The starting design is an antibody Fv, made of a heavy chain (HC) and a light chain (LC), set against a single-stranded DNA binding protein. It sits mainly on one helix of the target and the loop that follows it.

Target sequence: MTNNNEPIENTEQTENARMDNRRFICTVDNRTFEGKRAIVNARNSAKSLNSYGEGKRLDVVGAYTAPAVRPQTGQPCTNVYLFTADGDTYFSQSEGINRSILDIVDMFPDMNAENGGIPVVVNSTALGGGKSIKSLQIL

Starting design: VH: QVQLVESGGNVVQPGRSLRLSCTASGFTFSDSTMHWVRQAPDKGLEWVAIIAPYLGYTFYADSVKGRFTISRDNSKDTLYLQMNSLRAEDTAVYYCAKRSDDYDGSNYMDVWGQGTTVTVSS VL: DIQMTQSPSTLSASVGDRVTITCRASQSVDSYLAWYQQKPGKAPKLLIYKASSLQSGVPSRFSGSGSGTEFTLTISGLQPDDFATYYCQQQLLGRTFGQGTKVEIK

Residues are numbered sequentially along each chain, not by an antibody scheme. Nothing here was measured in a binding experiment: all structures and outcomes come from computer prediction.

CDR-H2 lies along the helix, with HC I50, A52, Y54, L55 and Y57 gathered around target D103 and M107. Target D106 forms a salt bridge with HC R99 and a hydrogen bond with HC T33, while its backbone bonds to HC N107 and LC R95. Farther out, HC Y103 meets target F24, and LC Y32 and L92 meet target P109 and D110. Each step is compared with the incumbent, the best design up to that point.

## Step 1: HC Y54D and LC R95Y

HC Y54 in CDR-H2 rests against target R99, L102 and D103, and its backbone hydrogen-bonds to D103. LC R95 in CDR-L3 bonds to the backbone of target D106. What happens when they become aspartate and tyrosine?

Prediction: The pair is predicted to be severely damaging, and the starting design stays. The variant cannot be placed reliably on the target. Aspartate would trade a broad ring for a negative charge near target D103, and tyrosine may not reproduce arginine's hydrogen bond, but the two effects cannot be separated.

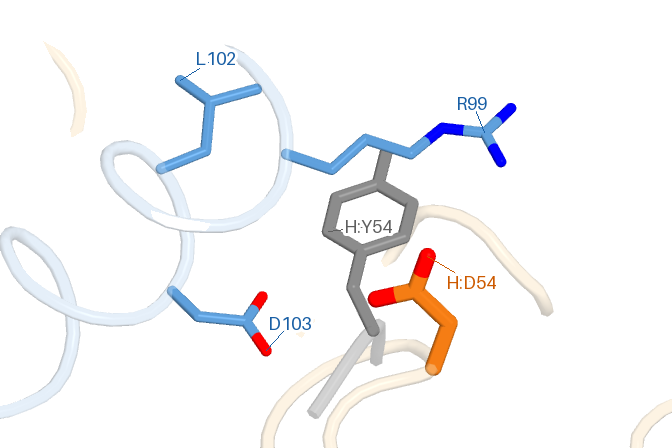
HC Y54D laid onto the incumbent's pose beside target R99, L102 and D103, with the old side chain gray, the new one orange and target residues blue. The close-ups each come from a single predicted structure, whose polar contacts are dashed; only those that persist from model to model count as bonds in the text.

## Step 2: HC Y54T

The same tyrosine, which spans target R99, L102 and D103, becomes a small, uncharged threonine. How does the complex respond?

Prediction: This variant comes out far behind in the prediction and is dropped. Again no dependable pose emerges. Since no charge is added and the LC is unchanged, the likely cause is the loss of the ring's broad contact with the helix.

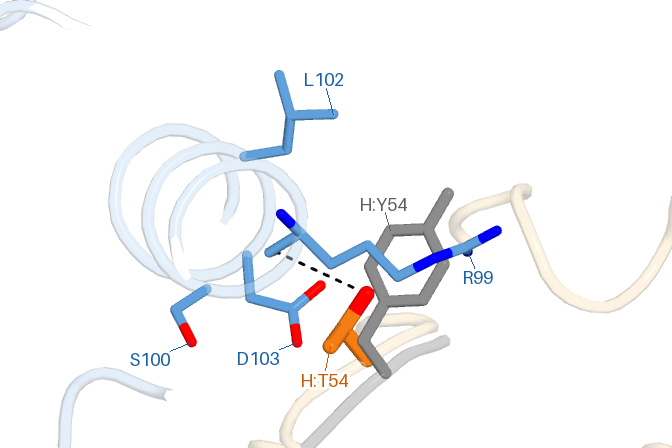
HC Y54T with target R99, S100, L102 and D103.

## Step 3: HC Y103V

HC Y103 in CDR-H3 leans on F24, in a target loop away from the main helix. What does a valine do here?

Prediction: Predicted affinity increases, and the variant becomes the incumbent. Valine only grazes target F24, I25 and C26, so added contact is no obvious explanation. Perhaps a compact side chain is easier to accommodate beside this loop, letting the rest of the interface settle.

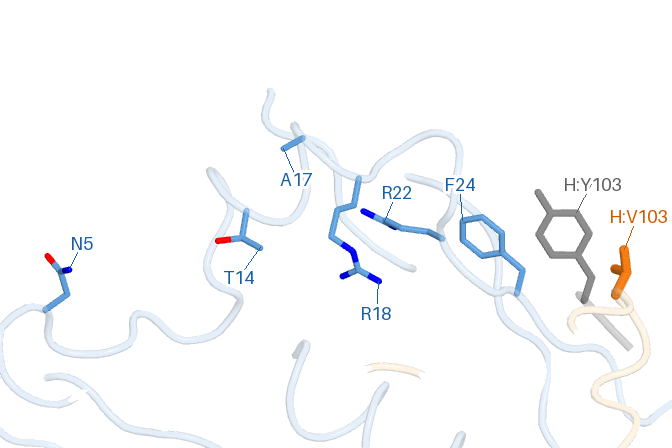
HC Y103V with nearby target residues, including R18, R22 and F24.

## Step 4: HC Y54D and LC R95Y with HC V103

The substitutions of step 1 return on the new incumbent. HC Y54 still lies against target R99, L102 and D103, and LC R95 now bonds to the backbone of both target D106 and M107. How does the pair fare in this setting?

Prediction: It is predicted to bind far worse, and the incumbent stands. The model again finds no trustworthy placement. Step 2 suggests that losing the tyrosine could be enough, leaving the share of LC R95Y unknown.

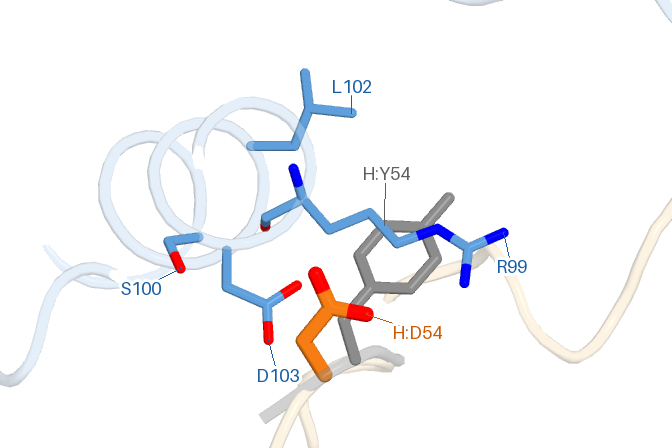
HC Y54D laid onto the incumbent's pose, with target R99, S100, L102 and D103.

## Step 5: LC Q91L and LC L93M

In CDR-L3, LC Q91 makes only glancing contact with target P109, as LC L93 does with target D110. What follows from leucine and methionine at these positions?

Prediction: Together they are predicted to be advantageous, and both are carried forward. The new side chains touch the same target residues just as lightly. Meanwhile LC Y32 loses its hydrogen bond and close contact with target P109, and HC Y57 loses its packing against target D103. The contacts do not explain the gain, and neither substitution can be credited alone.

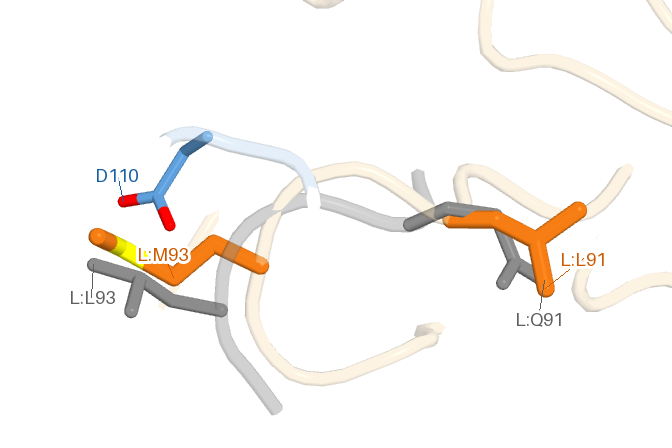
LC Q91L and LC L93M with target D110.

## Step 6: LC Y32W

LC Y32 in CDR-L1 now only brushes target P109. What is the effect of the larger tryptophan ring?

Prediction: The substitution is predicted to be tolerated, with no real gain, so tyrosine stays. Tryptophan makes no consistent contact with the target. This position probably contributes little in the incumbent's pose.

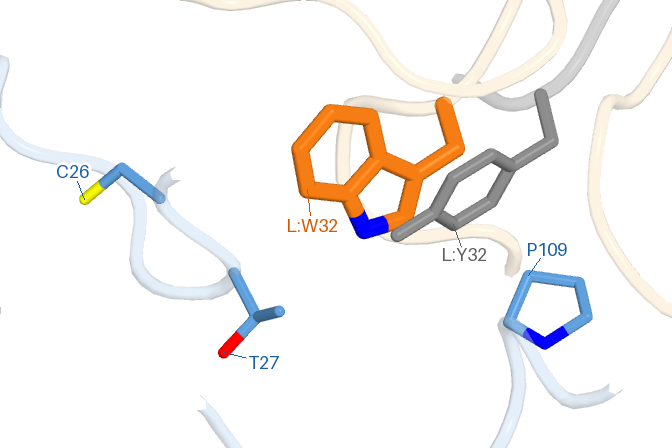
LC Y32W with target C26, T27 and P109.

## Step 7: HC F59R

In the incumbent, HC F59 of CDR-H2 lies against target M107 and F108. How does arginine compare with this aromatic residue?

Prediction: Predicted affinity is essentially unchanged, and phenylalanine is kept. Arginine still rests on target M107 and adds a hydrogen bond to its backbone, but gives up target F108. Elsewhere, HC V103 settles against target I25. The new contacts plausibly offset the lost aromatic one.

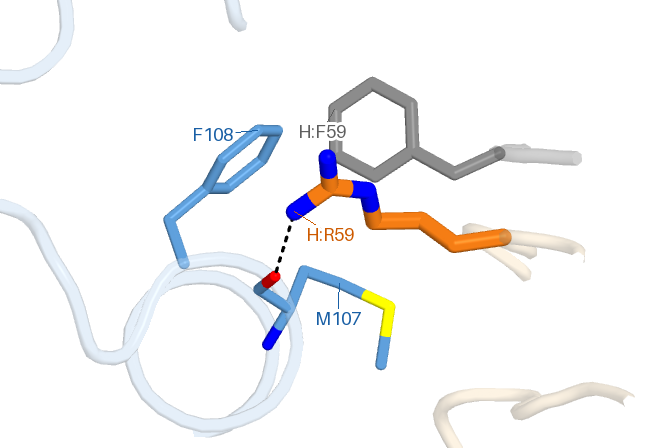
HC F59R with target M107 and F108.

## Step 8: HC P53N

HC P53 sits between HC A52 and Y54 and has only slight contact with target D103. What happens with asparagine in its place?

Prediction: The change is predicted to destabilize the complex strongly and is not kept. The new residue forms a backbone hydrogen bond to target D103, but the binder shifts on the target. Proline restricts backbone rotation, so it may be holding CDR-H2 in the shape its neighbours need.

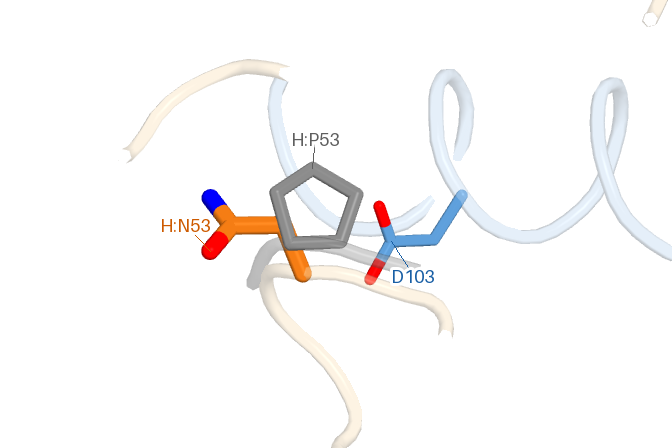
HC P53N with target D103.

## Step 9: HC A52R

The methyl group of HC A52 nestles against target D103 and M107. Arginine is much longer and positively charged. How does it fare beside the target's aspartate?

Prediction: It comes out far behind in the prediction, so alanine remains. No convincing pose is found. Although the charges are complementary, there is probably too little room against the helix for so large a side chain.

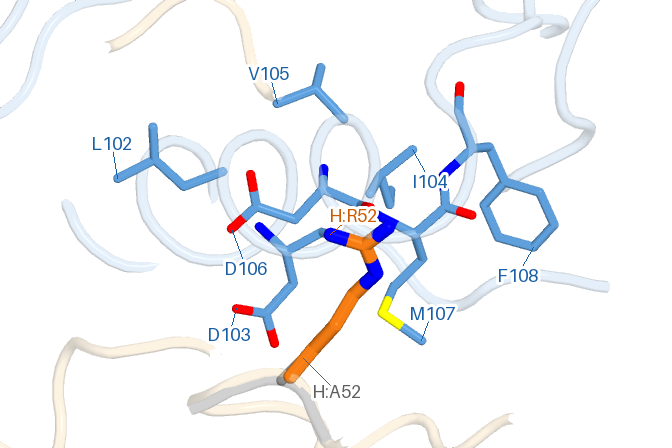
HC A52R laid onto the incumbent's pose, with target residues L102 through F108.

## Step 10: HC L55F

HC L55 in CDR-H2 contacts target S100, and its backbone hydrogen-bonds to target D103. What does phenylalanine change?

Prediction: The variant is predicted to bind better and takes over as the incumbent. Phenylalanine keeps both interactions and also reaches target R99 and, on a nearby strand, S135. HC Y57 regains its contact with target D103. The wider, flat ring seems to cover surface between helix and strand that leucine leaves open.

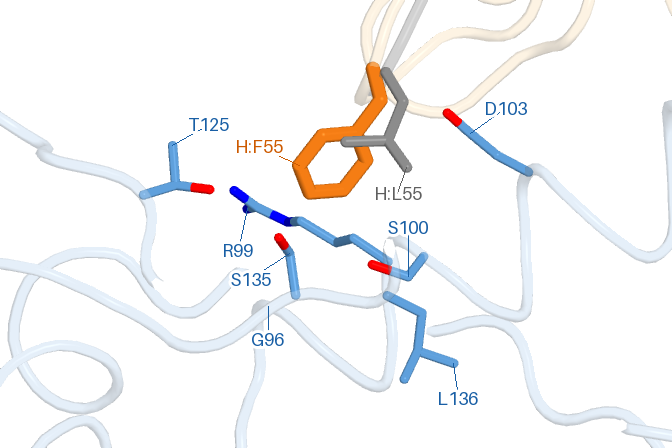
HC L55F with nearby target residues, including R99, S100, D103 and S135.

## Step 11: HC G56I and LC R95D

HC G56 in CDR-H2 just skims target D103, while LC R95 hydrogen-bonds to the backbone of target D106 and M107. What results from isoleucine and aspartate?

Prediction: Predicted affinity decreases sharply, and neither substitution is kept. The binding pose becomes uncertain. Branched isoleucine may strain a turn that suits glycine, and aspartate cannot donate hydrogen bonds to backbone carbonyls as arginine can. Either or both could be responsible.

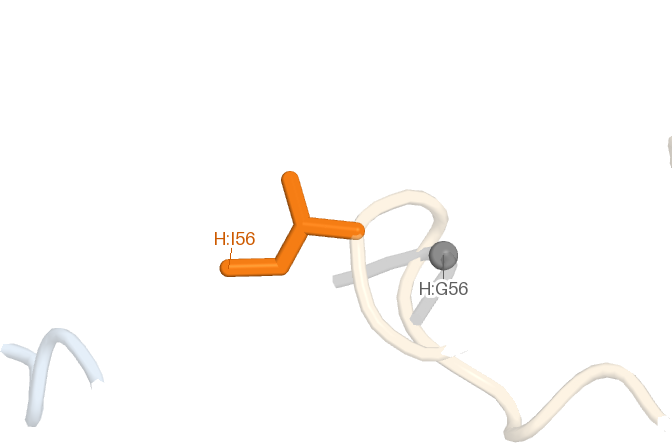
HC G56I laid onto the incumbent's pose, with no target residue near enough to be drawn.

## Step 12: HC A52I

HC A52, lying against target D103 and M107, now becomes isoleucine. How does an uncharged, hydrophobic replacement do?

Prediction: It is predicted to be highly damaging, and the incumbent holds. As with arginine, the model cannot settle on a pose. Two chemically different side chains give the same result, which points to size as the problem.

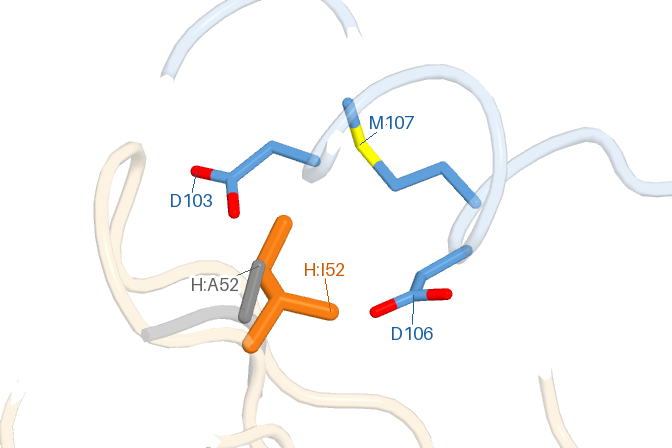
HC A52I with target D103, D106 and M107.

## Step 13: HC R99W

HC R99 in CDR-H3 forms a salt bridge with target D106, but also lies against target R23, which shares its positive charge. What is the net effect of tryptophan?

Prediction: The variant is predicted to bind much worse, so arginine stays. Tryptophan touches target D106 but cannot pair with its charge, and HC N107 loses its hydrogen bond to that residue's backbone. The polar network around target D106 appears to be worth more than relief from the nearby like charge.

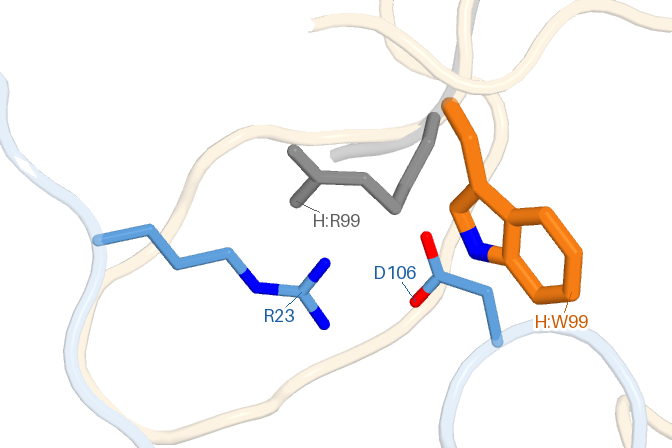
HC R99W with target R23 and D106.

## Step 14: HC P53T

HC P53, with its faint contact to target D103, becomes threonine. What does this small, branched residue do in the loop?

Prediction: It falls far behind in the prediction and is set aside. Like asparagine, threonine gains a backbone hydrogen bond to target D103, and here LC Y32 also returns to target P109. These added contacts do not account for the decline, so the loss of proline's conformational restraint remains the likeliest reading.

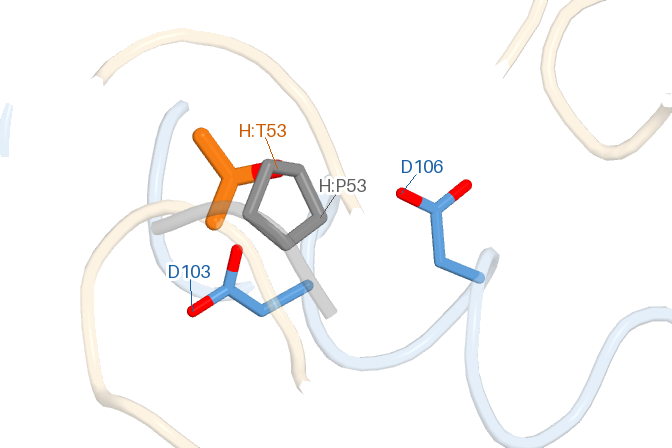
HC P53T with target D103 and D106.

## The resulting design

The best design overall is the incumbent from step 10, carrying HC Y103V, HC L55F, LC Q91L and LC L93M. It is predicted to bind far better than the starting design, and its interface is modelled with confidence.

Final design: VH: QVQLVESGGNVVQPGRSLRLSCTASGFTFSDSTMHWVRQAPDKGLEWVAIIAPYFGYTFYADSVKGRFTISRDNSKDTLYLQMNSLRAEDTAVYYCAKRSDDVDGSNYMDVWGQGTTVTVSS VL: DIQMTQSPSTLSASVGDRVTITCRASQSVDSYLAWYQQKPGKAPKLLIYKASSLQSGVPSRFSGSGSGTEFTLTISGLQPDDFATYYCQQLLMGRTFGQGTKVEIK

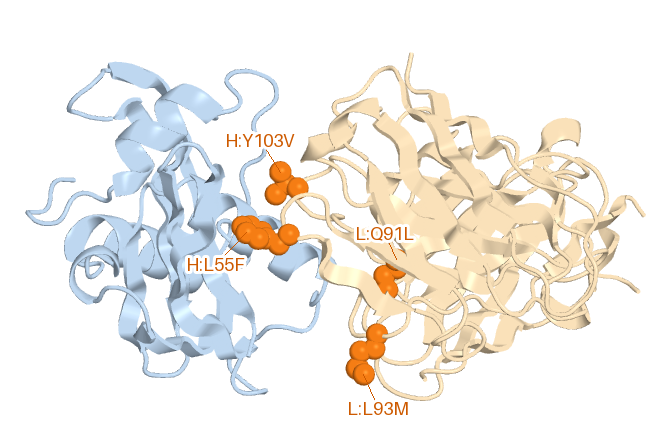
The whole final complex, with the target pale blue, the binder pale orange and the side chains that differ from the start as orange spheres.

## What this target wants

The predictions favor a close fit of CDR-H2 to the target helix around D103 and M107. That means a small alanine at HC 52, proline at HC 53, and aromatic rings at HC 54 and 55 to cover the surface around target R99. HC I50 and Y57 also cover target M107, though neither was varied. At target D106, the predictions favor a positive partner at HC 99, accompanied by hydrogen bonds from HC T33, HC N107 and LC R95. LC R95 was only changed alongside other residues, so its own importance is unresolved.

The edges allow more freedom. Valine is favored over tyrosine at HC 103, and LC L91 with M93 is favored as a pair, while arginine at HC 59 and tryptophan at LC 32 make little difference. The predictions warn against adding bulk at HC 52, shrinking HC 54, giving up the salt bridge to target D106, or replacing HC P53, even when the replacement gains a hydrogen bond.